# Side-chain choices in a minibinder against a WXG100 protein

The target was a WXG100 family type VII secretion target from Streptomycetaceae: MSDMGISVTYSGLTTAADGIGTSAQHIASHLEDVKQHVNRVVATWEGAAKEAYAPKQAEWNRHAAHLHETLLKVEKAVREAAEHYHHTDKRNADRWR

The starting design was a 63-residue minibinder: DDDYEEALKERLKLVFDLAEPLIKAPGDDDEEREVLRQLFERIERDLAAIPRVLRIIKKRKSD

Folding the sequences together gives this model.
């Protein structure tokens, strides 16, 4: 009754990995757009405030990079899980030979 | 072991909190703040699907 569930689960995980990868690309693009928009705003600031911004921009860049890196790790983990189930299914079939 | 969904939400909050004071720069209007808010809303939408997938992966790795 549940013999065909493995194939559906593999396809579902692969689809999820593709979706996470697309979202990671969108988020990276949006984070870059935010960075450029903030830079435009800061360009209108007076010198002291502008100089005080630089450490905050470095913090922002670091957290944005960590967010993107975490998303890439999540995509990799989802894709490896899908491949693990696919590989295990193939190994069992080969064992019958 | 790591809870990726909570880590992602926490990092996004940090990124937004760091950017929010900069949105209120003197002399700008609500248009610049609205653009930034829309960008973060798009980021949050893209993140919304991920926690469900992460729960599926965690259960499968526990098996």
């Amino acid at each position: 009754m549940s013999d065909m569930g493995i194939s559906v689960t593999y396809s579902g995980l692969t689809t999820a990995a593709d979706g996470i990868g697309t979202s990671a690309q969108h988020i990276a693009s949006h984070l870059e757009d935010v960075k450029q928009h903030v830079n435009r705003v800061v360009a209108t600031w007076e010198g002291a405030a502008k100089e005080a911004y630089a450490p905050k921009q470095a913090e922002w860049n670091r957290h944005a990079a960590h967010l993107h890196e975490t998303l890439l790790k999540v995509e990799k983990a989802v894709r490896e899980a899908a491949e693990h189930y696919h590989h295990t299914d193939k190994r069992n079939a080969d064992r019958w030979r | 072991d790591d809870d990726y969904e909570e880590a992602l939400k926490e990092r996004l909050k940090l990124v937004f909190d760091l950017a929010e004071p900069l949105i209120k720069a003197p002399g700008d209007d609500d248009e610049e703040r609205e653009v930034l808010r829309q960008l973060f809303e798009r980021i949050e939408r893209d993140l919304a699907a991920i926690p469900r997938v992460l729960r599926i992966i965690k259960k499968r790795k526990s098996d």

The binder's two helices lay along a largely helical site. Helix 1 ran past target Val74, Leu67 and Trp60 toward Trp45, and after a loop, helix 2 returned past target His37, His30 and Ile27 toward Tyr85. All structures and changes in binding were predicted, not measured. Each variant was made from the working design, meaning the best one so far, and compared with it.

## The middle of the two helices

The p.Val15Ile + p.Asp46Gln variant outperformed the start in predicted binding and became the working design. On helix 1, Ile15 kept target Trp60 and His63, gave up Ala64 and a backbone hydrogen bond to Trp60, and reached the hydrophobic Leu31 and Leu67. On helix 2, Gln46 kept target Ile27 and added hydrogen bonds to Ser23 and His26. Fuller packing, the longer neutral amide or both may have helped.

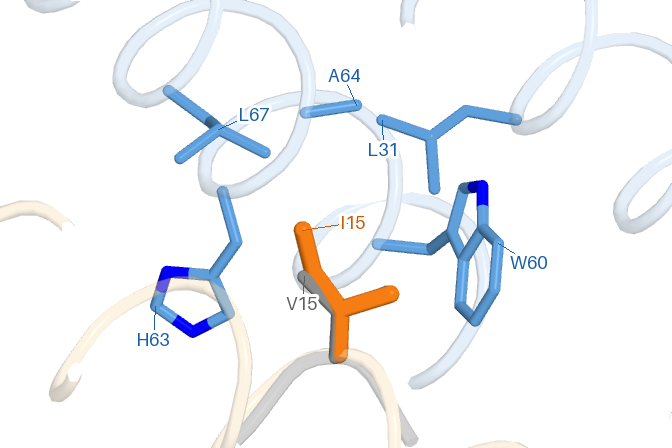
Binder p.Val15Ile, with the old side chain gray, the new one orange, and target Leu31, Trp60, His63, Ala64 and Leu67 blue. Only one of the repeated predictions is pictured each time, with dashes for its possible hydrogen bonds; the description keeps to bonds found in a majority of the models.

Within the binder, p.Asp28Gly + p.Ile43Leu + p.Asp63Gln sharply decreased predicted affinity, leaving no reliable docked structure. Neither aspartate had a steady target partner, whereas Ile43 had rested against target Ile27, His30 and Leu31. Leucine's different branching is a suspect, though glycine could also have loosened the loop.

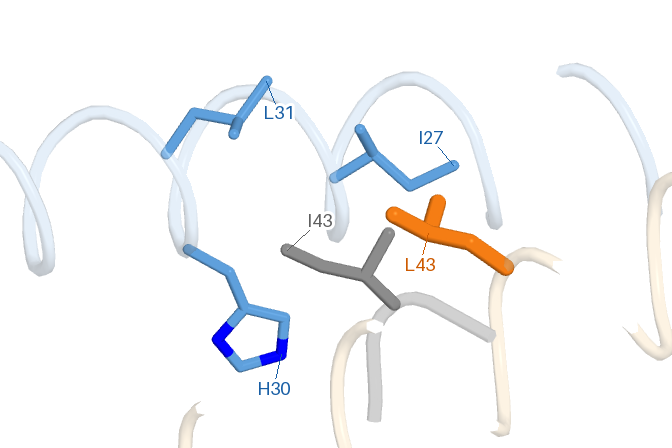
Binder p.Ile43Leu beside target Ile27, His30 and Leu31.

Introducing p.Ile15Tyr + p.Gln46Ser was a large setback for modelled binding, and the binder's placement became uncertain. Tyrosine may have been too bulky between target Leu31 and Trp60, and serine too short to bridge target Ser23 and His26.

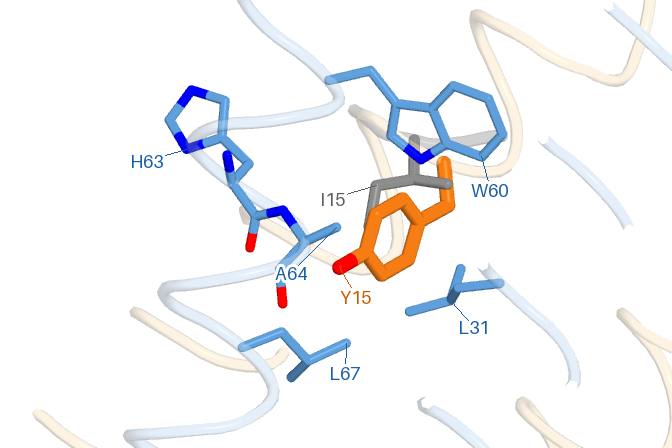
Binder p.Ile15Tyr among target Leu31, Trp60, His63 and Leu67.

For p.Arg42Lys, computed affinity was similar to the working design's, so it was not kept. Both long, positive side chains lay against target His30.

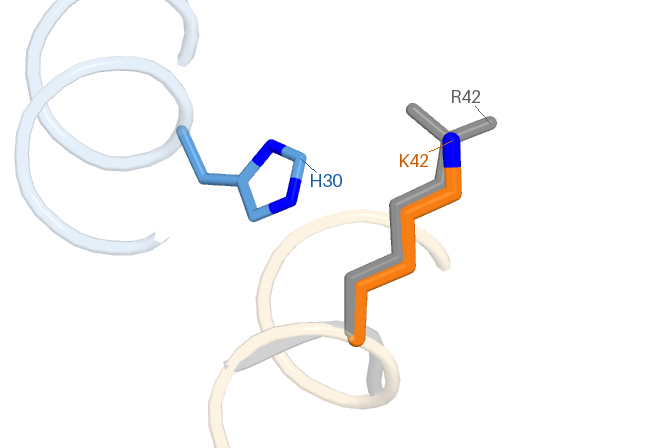
Binder p.Arg42Lys beside target His30.

## Helix 1 and the patch around target Leu67

The p.Leu8Gln + p.Leu14Thr variant fell far below the working design in predicted binding, with no dependable pose. Binder Leu8 had covered target Leu67, Thr70 and Leu71, and binder Leu14 had met target His63. The polar replacements probably suited that packing poorly.

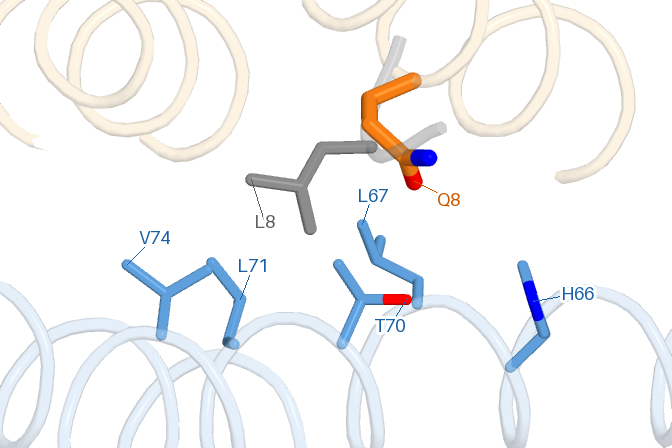
Binder p.Leu8Gln near target Leu67, Thr70 and Leu71.

Together, p.Leu8Gly + p.Ile15Gln greatly decreased expected affinity, and the complex could not be modelled with confidence. Glycine removed one side chain facing target Leu67 and glutamine made another polar, plausibly weakening the hydrophobic face of helix 1.

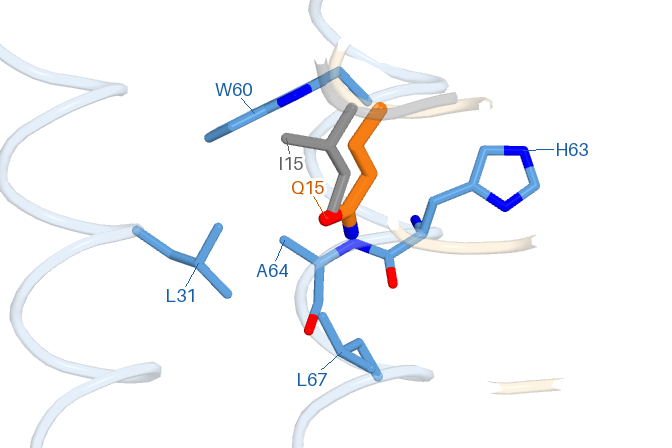
Binder p.Ile15Gln among target Leu31, Trp60, His63 and Leu67.

Introduced alone, p.Leu8Asn was a major setback for predicted binding, again without a trustworthy pose. This isolated position 8. Asparagine is close to leucine in shape, so the likely cost was burying an amide against target Leu67 and Leu71.

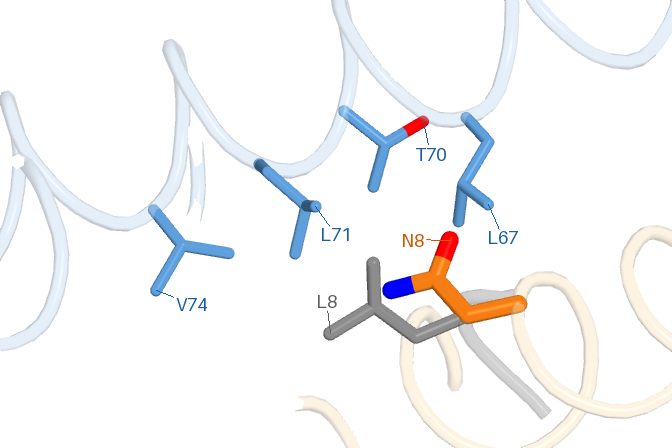
Binder p.Leu8Asn near target Leu67, Thr70, Leu71 and Val74.

With p.Leu8Ile + p.Arg42Lys + p.Arg60Lys, computed affinity was higher, and all three were carried forward. Each kept its partners: target Leu67, Thr70 and Leu71 for position 8, His30 for 42, and Tyr85 for 60. Binder Gln46 gained a backbone hydrogen bond to target Ser23. Lys42 had been neutral alone, but the contacts did not reveal which substitution mattered.

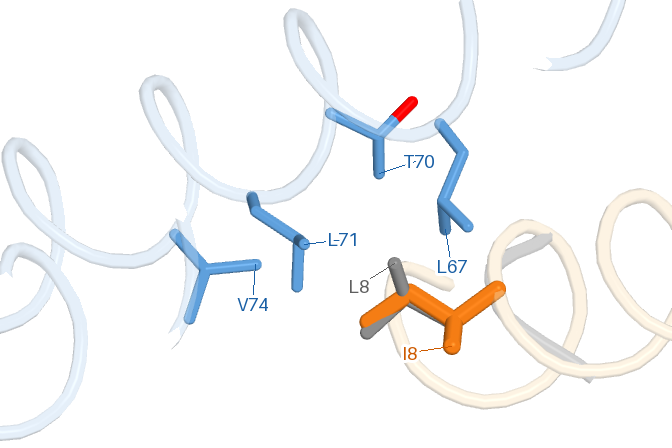
Binder p.Leu8Ile near target Leu67, Thr70, Leu71 and Val74.

## Around target Trp45 and Trp60

The p.Leu22Val variant outperformed the working design in modelled binding and replaced it. Late in helix 1, valine retained target Val38 and Trp45 and added Val41 and Tyr53, while binder Leu18 gained a backbone hydrogen bond to that tyrosine. The smaller side chain may have let the helix settle closer.

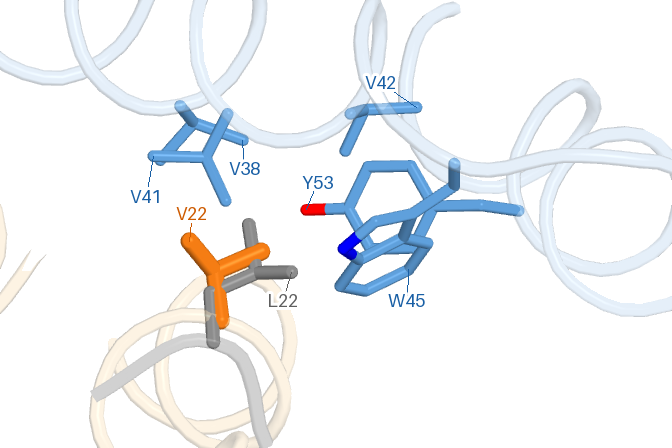
Binder p.Leu22Val among target Val38, Val41, Trp45 and Tyr53.

In the binder's loop, p.Asp29Tyr increased predicted affinity and was kept. Aspartate had only grazed target Val41 and Thr44, whereas tyrosine packed against Val41 and hydrogen-bonded to Thr44 and Trp45. A ring tipped with a hydroxyl apparently suited this mixed surface, even though binder Val22 lost target Tyr53 and binder Glu32 lost target His37.

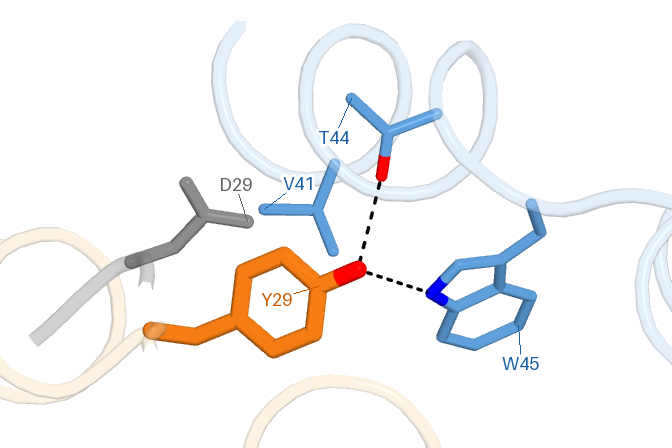
Binder p.Asp29Tyr beside target Val41, Thr44 and Trp45.

Introduced into helix 1, p.Ala19Lys was a large setback for computed binding. Alanine had touched only target Trp60. Lysine also reached target Val34 and Val38 and hydrogen-bonded to Tyr53 and Gln57, but binder Leu18 lost its bond to target Tyr53. Crowding a charge into this hydrophobic space probably cost more than the new contacts returned.

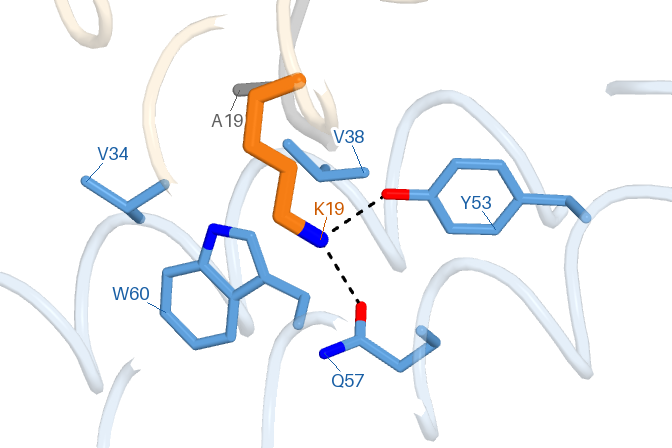
Binder p.Ala19Lys among target Val34, Val38, Tyr53, Gln57 and Trp60.

## Along the flanks and out to both ends

For p.Ala7Glu, predicted affinity was about the same, and alanine stayed. Glutamate turned a glancing contact with target Thr70 into packing and a hydrogen bond, perhaps worth little where water could compete.

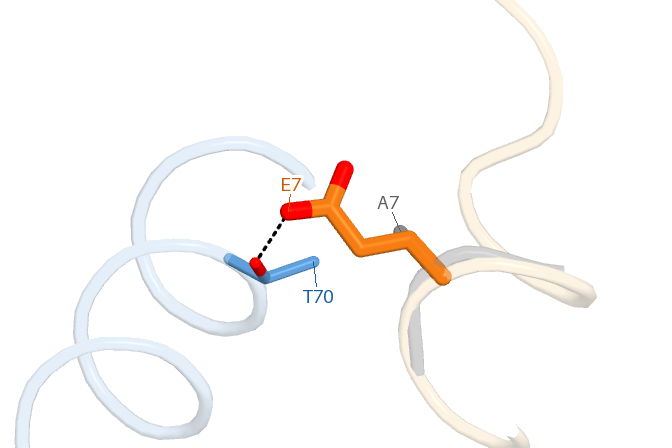
Binder p.Ala7Glu beside target Thr70.

The p.Ile8Gly + p.Leu36Tyr variant greatly underperformed the working design in expected binding and had no credible docked arrangement. Glycine removed the side chain covering target Leu67, Thr70 and Leu71. On helix 2, tyrosine may have crowded leucine's former partners, target Val34 and Val38, but it was not tested alone.

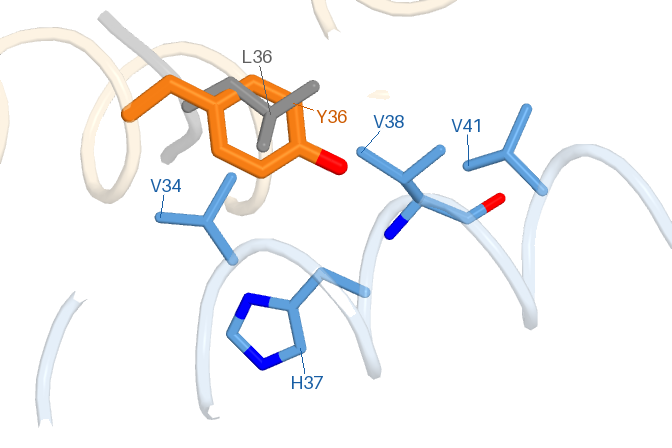
Binder p.Leu36Tyr near target Val34, His37, Val38 and Val41.

At the end of helix 2, p.Lys61Leu decreased modelled affinity. Lysine had made no lasting target contact, and leucine merely brushed target His84 and Tyr85. Binder Ile50 gained target Ile20, but binder Ile57 lost target Ala77 and Ala81, and binder Gln46 lost its backbone bond to target Ser23, suggesting a shifted helix.

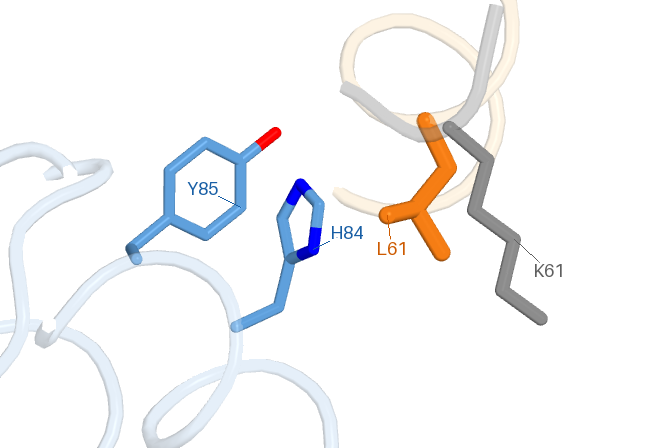
Binder p.Lys61Leu beside target His84 and Tyr85.

Introducing p.Val22Trp was a severe setback for predicted binding. Tryptophan kept target Val38, Val41 and Trp45 and added Val42, yet binder Leu18 lost its bond to target Tyr53, and binder Gln46 its packing against target His26. As with leucine here, bulk may have held the helices apart.

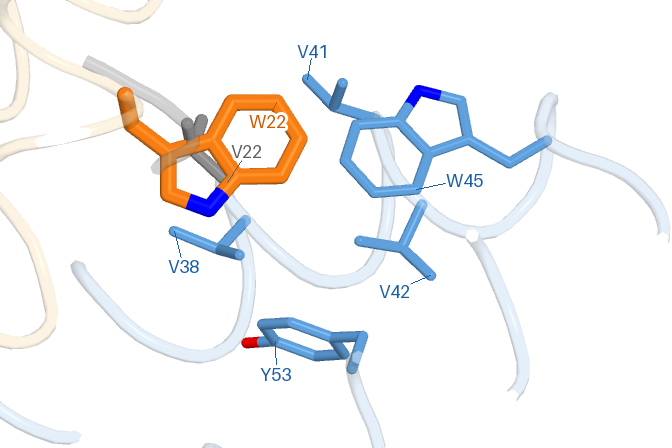
Binder p.Val22Trp among target Val38, Val41, Val42 and Trp45.

With p.Tyr4Asp + p.Ala7Glu + p.Tyr29Gln, computed affinity was far lower. Binder Asp4 kept target Lys73 and Val74, adding Thr70 and a salt bridge to Lys73. Binder Glu7 again bonded to target Thr70, while binder Gln29 lost the hold on target Val41, Thr44 and Trp45. Since Glu7 had been neutral alone, losing one or both tyrosines was the likelier cause.

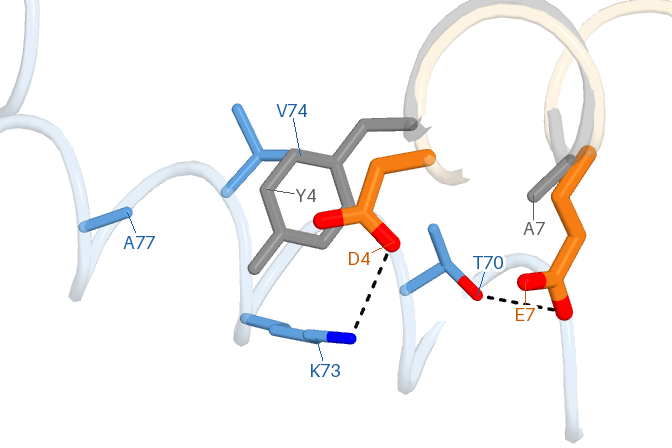
Binder p.Tyr4Asp + p.Ala7Glu near target Thr70, Lys73, Val74 and Ala77.

The p.Ala25Lys + p.Val53Ile variant underperformed the working design in predicted binding. In the binder's loop, Lys25 leaned on target Trp45, which alanine had only skimmed. On helix 2, Ile53 kept target Ala16 and Val78 and added Ile20. These gains did not explain the decline.

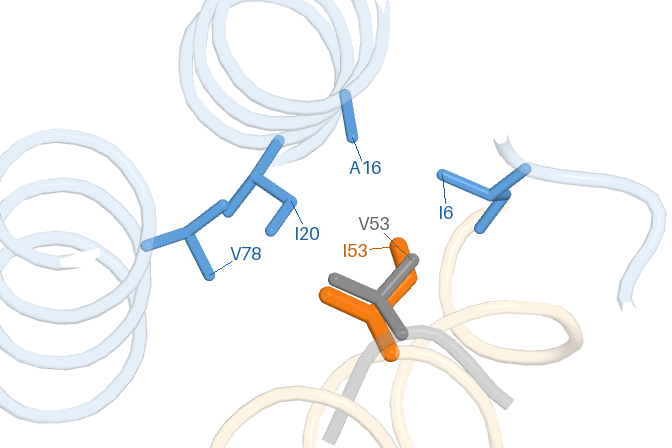
Binder p.Val53Ile among target Ile6, Ala16, Ile20 and Val78.

Within helix 2, p.Val35Glu left expected affinity essentially unaltered and was not kept. Both residues rested against target His37, suggesting a position exposed enough to tolerate charge.

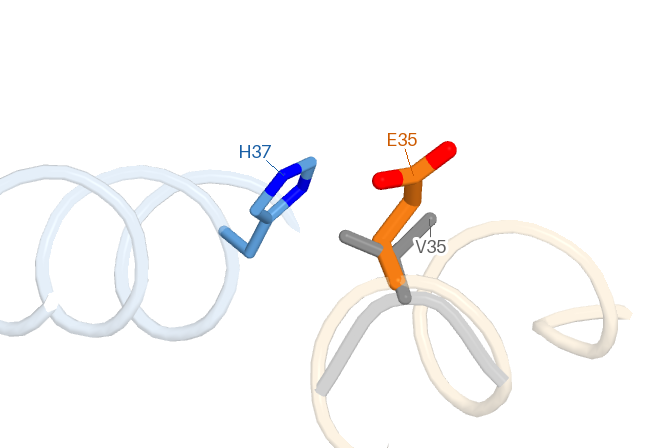
Binder p.Val35Glu beside target His37.

## The interface as a whole

The best design carried p.Leu8Ile + p.Val15Ile + p.Leu22Val + p.Asp29Tyr + p.Arg42Lys + p.Asp46Gln + p.Arg60Lys. Its predicted binding was far better than the start's, and its interface was modelled with confidence.

Final sequence: DDDYEEAIKERLKLIFDLAEPVIKAPGDYDEEREVLRQLFEKIERQLAAIPRVLRIIKKKKSD

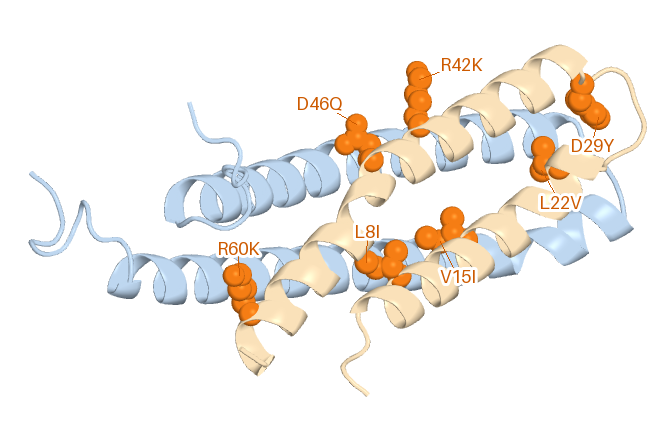
The final complex, with the target pale blue, the binder pale orange, and side chains that differ from the start as orange spheres.

The predictions favored a hydrophobic seam built from binder positions 8, 15, 19 and 22 on helix 1 and 36, 39, 43 and 47 on helix 2. Single substitutions gave the clearest guidance: a nonpolar side chain at 8, a small one at 19, compact valine at 22, and tyrosine at 29 to reach target Thr44 and Trp45. Isoleucine at 8 and 15 and a hydrogen-bonding glutamine at 46 were favored only as parts of combinations, while positions 7, 35 and 42 tolerated the charged residues tried.

The models disfavored polar residues or glycine at 8, lysine at 19, bulk at 22 and leucine at 61. Extra contacts alone were a poor guide to predicted affinity, and matching each side chain's size and polarity to its site appeared to matter more.